Researcher: The target is acetolactate synthase from Roseobacteraceae, possibly a single domain: MAGLLAAPLAAAQQILPTSGLEIEHHDIIAQPPVWRVRYIAPHLAQDGVLYADVAGDMELLCTQDALARIVQDGGEPSQIVITLMSAPVVFGEMTPGVTQFFESYSVESDLCIWEAF

The binder starts as this nanobody, numbered sequentially along the chain: EVQLVESGGGLVQAGGSLRLSCAASGFTFRLYRMDWYRQAPGKQRVVVASIVRDFNTLYSNSVKGRFTISRDNAKNTVYLQMNSLKPEDTAVYYCAAGDLRAFSPGSADYWGQGTQVTVSS

Where does it sit?

Modeller: Against target strands carrying R36 and Q100 to S104, and loops carrying F91 to T99 and F117. All structures, and every verdict on binding, are computed rather than measured.

Researcher: Do A to L at binder position 102 and P to H at 105 cost us any binding?

Modeller: Yes, predicted binding falls sharply. In the parent, our best design so far, these CDR3 residues meet the target differently: alanine rests on F101, while proline grazes G97 and V98. The variant cannot be placed reliably, so neither substitution can be singled out.

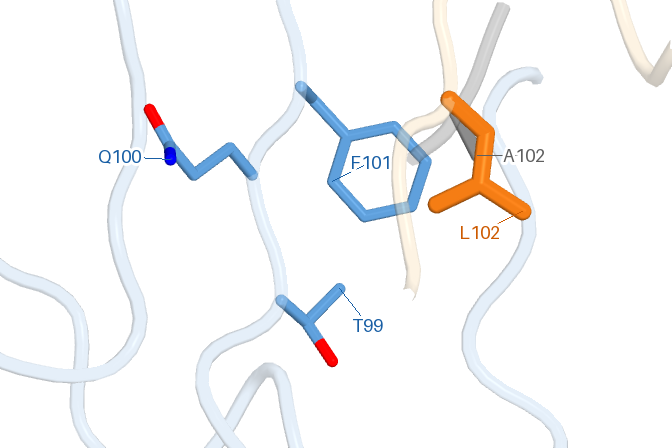
A to L at 102 near target T99, Q100 and F101, with the old side chain gray, the new orange and target residues blue. The close-ups each come from a single predicted structure, whose polar contacts are dashed; a bond that most other predictions lack is treated as absent in the text.

Researcher: How do F to P at 55 and Y to N at 59 look for binding?

Modeller: Very poor; predicted binding deteriorates greatly, leaving no dependable pose. In the parent's CDR2, F55 covers target V81 and F102 to S104, its backbone hydrogen-bonding to R36. Binder Y59 pairs backbones with target G92 and M94. Proline may distort this arrangement.

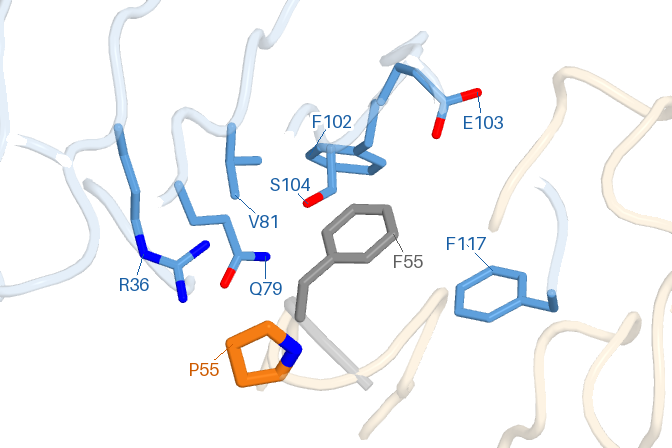
F to P at 55, overlaid on the parent's pose, near target R36, V81 and F102.

Researcher: Does the variant with N to M at 56 hold on more tightly?

Modeller: Seemingly yes, much more tightly in the prediction, and it becomes the parent. Methionine gives up asparagine's hydrogen bond to target R36 but touches F91 as well as F102. A greasy side chain plausibly suits those rings.

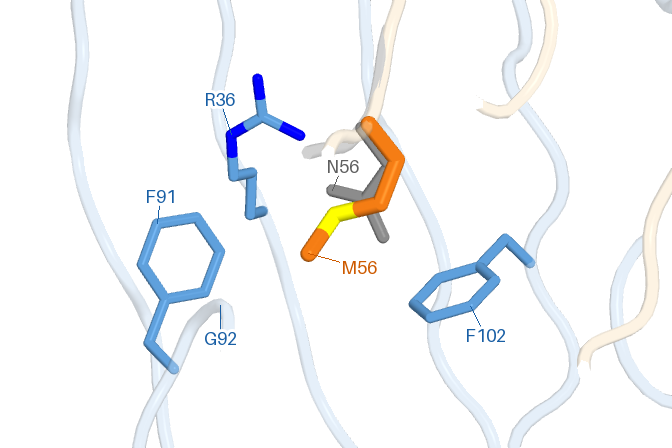
N to M at 56 near target R36, F91 and F102.

Researcher: Do V to L at 52 and L to I at 58 cost us anything?

Modeller: Yes, much predicted binding is lost. Position 52 still meets target F102, but 58 trades that ring for E93. Binder F55 loses its hydrogen bond to target R36 and its contact with V81, suggesting that CDR2 shifts.

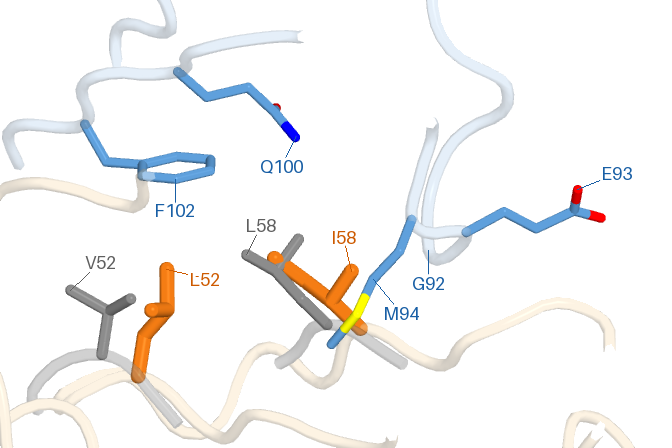
V to L at 52 and L to I at 58 near target E93, M94 and F102.

Researcher: How do R to H at 101 and S to T at 104 look?

Modeller: Promising: predicted binding improves, and both carry forward. Histidine keeps arginine's contact with target Y51 and backbone pairing with F102, replacing the salt bridge to E103 with a hydrogen bond. Threonine hydrogen-bonds to target T99, which serine only brushes. Either could be responsible.

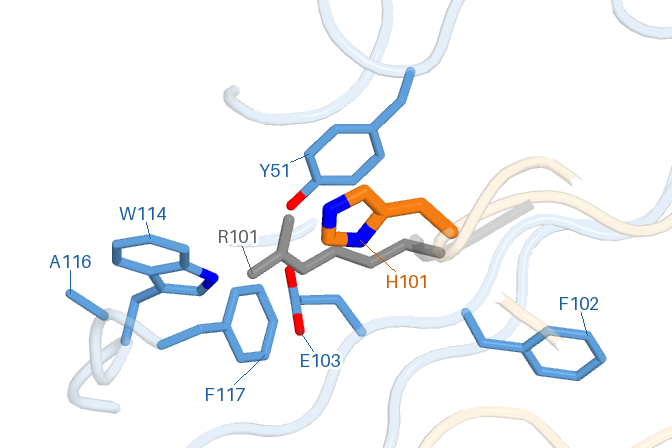
R to H at 101 near target Y51, F102 and E103.

Researcher: Does A to F at 102 give a tighter hold?

Modeller: Seemingly not; the modelled grip loosens. Both side chains lie against target F101, so the ring finds no new partner, and binder R30 loses a hydrogen bond to the backbone of target F117.

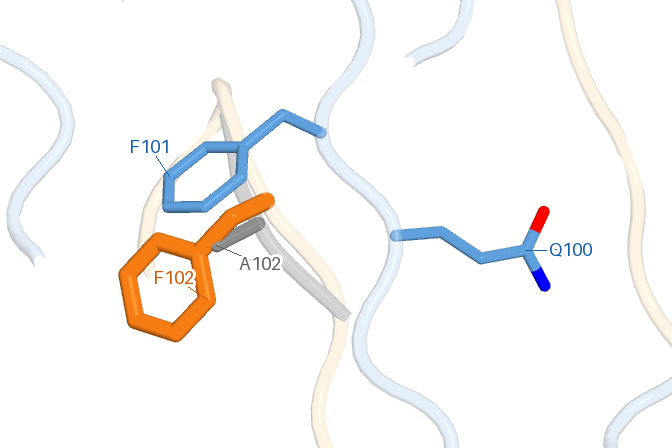
A to F at 102 near target Q100 and F101.

Researcher: Is there a cost to L to V at 31 with R to G at 53?

Modeller: No cost; predicted binding holds, and the parent stays. Valine keeps leucine's contact with target F117, while glycine retains little of arginine's. Binder F55 and H101 lose contacts with target E103, apparently tolerably.

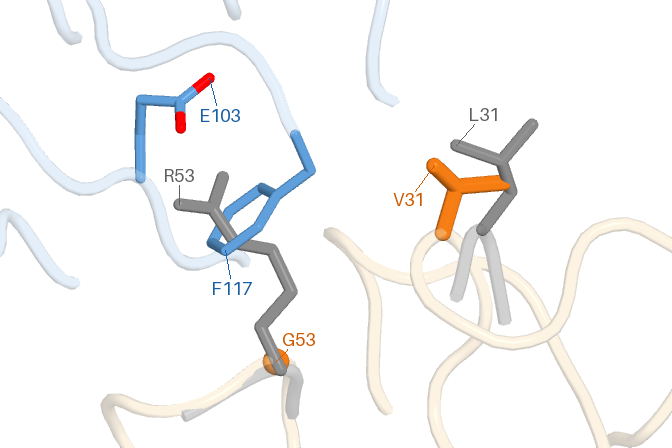
L to V at 31 and R to G at 53 near target E103 and F117.

Researcher: How does L to Y at 31 look?

Modeller: Unremarkable, with computed binding about unchanged. Tyrosine has no lasting target contact, so leucine's touch on target F117 from CDR1 seems dispensable.

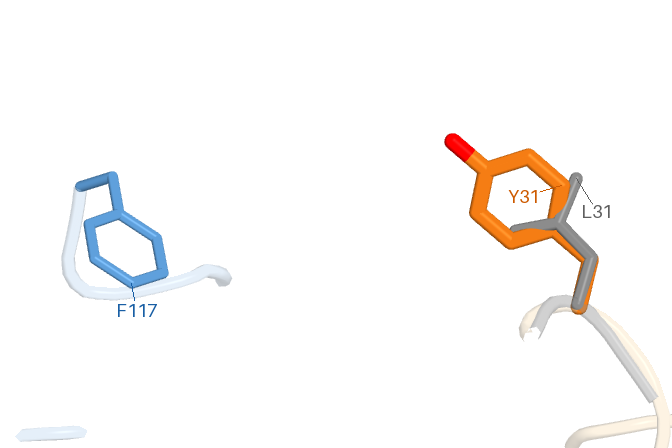
L to Y at 31 near target F117.

Researcher: Do F to I at 55 and M to S at 56 tighten the hold?

Modeller: Seemingly not; the predicted grip stays similar. Isoleucine reproduces phenylalanine's contacts, while serine keeps target F102 but loses F91. Given methionine's earlier benefit, the contacts don't explain this tolerance.

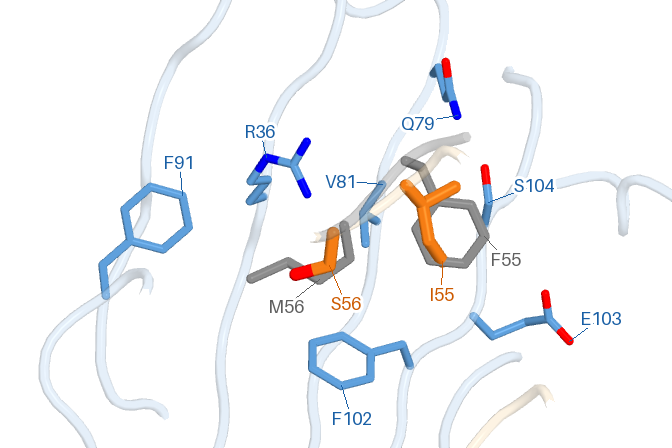
F to I at 55 and M to S at 56 near target V81, F91 and F102.

Researcher: Do L to I at 58 and L to A at 100 cost us binding?

Modeller: No, the design gains predicted binding and becomes the parent. Isoleucine exchanges target G92 for E93 while keeping M94 and F102, and alanine still reaches F117. Binder S60 now meets target M94, though binder Y59 loses its backbone bond there. Neither substitution earns sole credit, but leucine at 52 now looks the likelier culprit in its round.

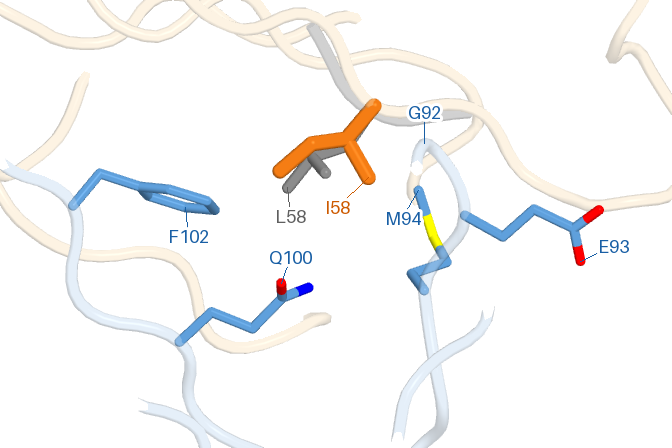
L to I at 58 near target E93, M94 and F102.

Researcher: How does R to W at 53 look?

Modeller: Poor; modelled binding deteriorates. The salt bridge to target E103 goes, and tryptophan spreads over V81 and F102 to S104. Binder F55 loses contact with that last stretch, so the bulky ring probably displaces its neighbour.

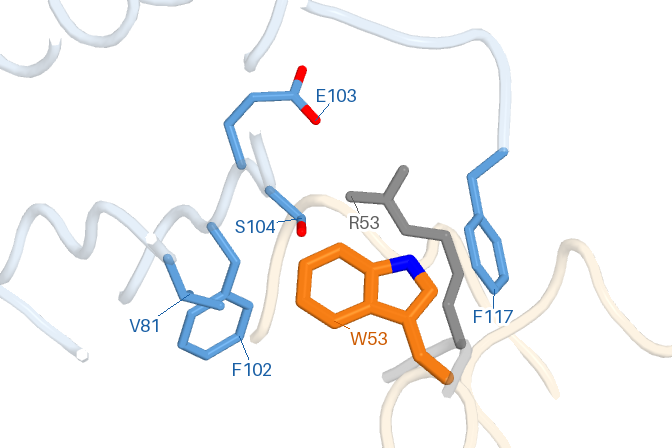
R to W at 53 near target V81, F102, E103 and S104.

Researcher: Does the variant with R to M at 53 and F to Y at 103 hold on more tightly?

Modeller: Seemingly not; its predicted grip loosens greatly. Methionine keeps target F117 but cannot form the E103 salt bridge, and binder F55 again loses packing. Tyrosine retains backbone pairing with target Q100 but moves from M94 to F102. Either substitution could be at fault.

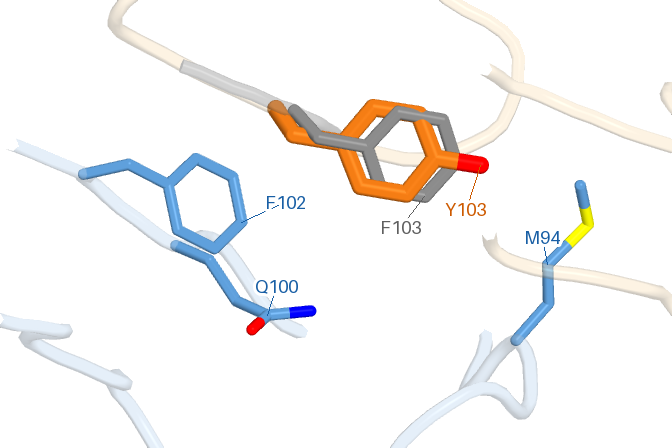
F to Y at 103 near target M94, Q100 and F102.

Researcher: Do L to K at 31 and Y to N at 59 cost anything?

Modeller: No, binding is expected to hold about level. Lysine still touches target F117, and asparagine keeps the backbone bond with G92, which needs no particular side chain. That points toward proline at 55 as the trouble in the earlier pairing.

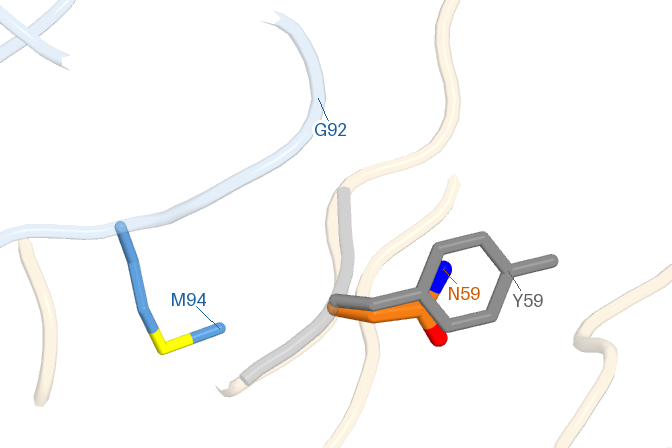
Y to N at 59 near target G92 and M94.

Researcher: How does T to V at 104 look?

Modeller: Very poor; predicted binding drops steeply. Valine has nearly threonine's shape and still touches target T99, but lacks the hydroxyl that hydrogen-bonds to it. That bond probably matters, although binder A100 and H101 also lose target F117.

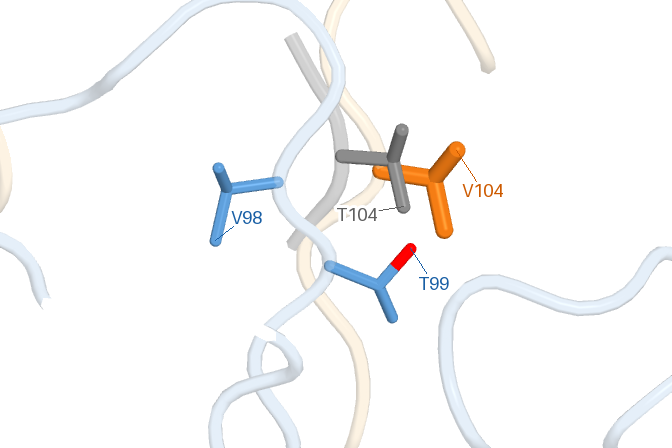
T to V at 104 near target V98 and T99.

Researcher: Do M to G at 56 and A to S at 102 give a tighter hold?

Modeller: Seemingly not; the computed grip loosens. Glycine abandons target F91 and F102, merely skimming R36, and binder F55 loses some packing. Serine keeps alanine's contact with target F101, so glycine is the likelier cause, though it isn't tried alone.

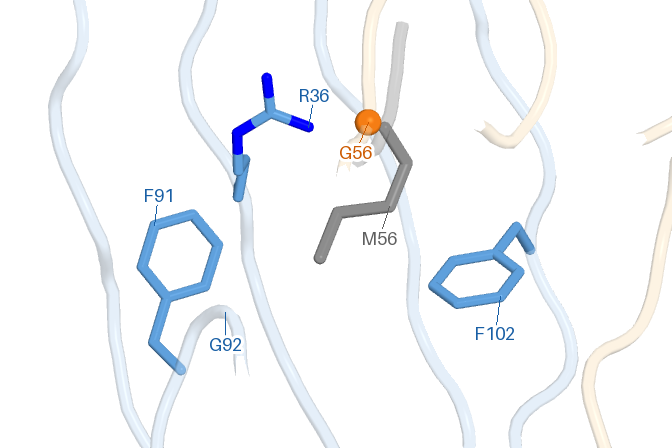
M to G at 56 near target R36, F91 and F102.

Researcher: Do I to S at 58 and F to Y at 103 cost us binding?

Modeller: Yes, the predicted loss is large. Serine keeps only target M94, dropping E93 and F102, while tyrosine again leaves M94 for F102. Binder V52 and F55 lose target F102 too, and binder R53 loses its salt bridge. Tyrosine at 103 is suspect in both its rounds, but never isolated.

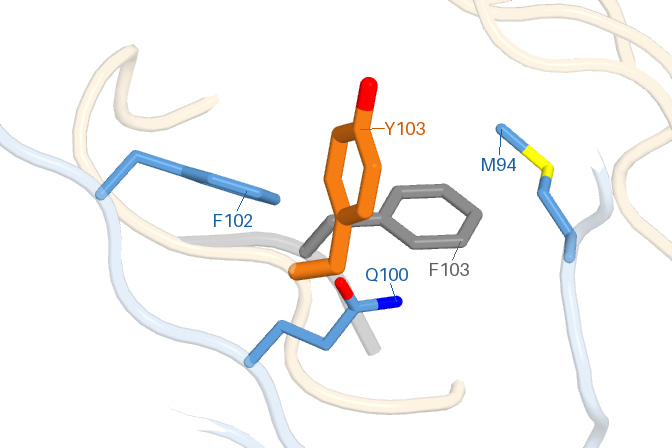
F to Y at 103 beside target M94, Q100 and F102.

Researcher: Which design comes out best?

Modeller: The one carrying M56, I58, A100, H101 and T104, predicted to bind far better than the start, with a confidently modelled interface: EVQLVESGGGLVQAGGSLRLSCAASGFTFRLYRMDWYRQAPGKQRVVVASIVRDFMTIYSNSVKGRFTISRDNAKNTVYLQMNSLKPEDTAVYYCAAGDAHAFTPGSADYWGQGTQVTVSS

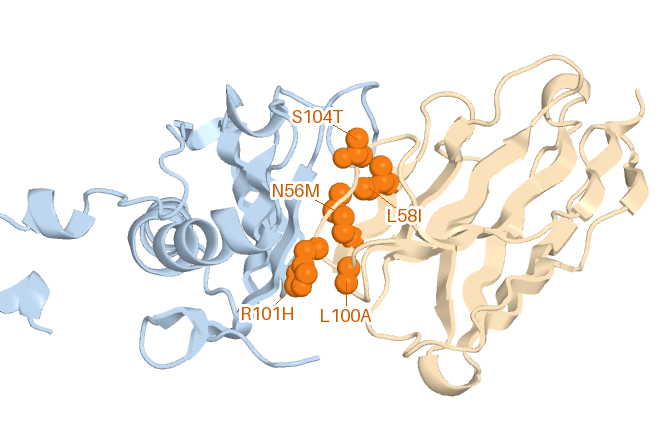
The final complex, with the target pale blue, the binder pale orange and side chains that differ from the start as orange spheres.

Researcher: What does this target want from a binder?

Modeller: The predictions favor a hydrophobic CDR2 face over target F91, M94 and F102: valine at binder position 52, phenylalanine at 55, methionine at 56 and isoleucine at 58. Isoleucine at 55 with serine at 56 does about as well.

In CDR3, they favor H101 and F103 pairing backbones with the target strand, alanine at 102, and threonine at 104 offering its hydroxyl to target T99. Binder position 31 is permissive, and 59 appears to work through its backbone.

They disfavor asparagine at 56, tryptophan at 53, phenylalanine at 102 and valine at 104. On weaker evidence from paired substitutions, they also argue against leucine at 52, proline at 55, glycine at 56, serine at 58 and tyrosine at 103.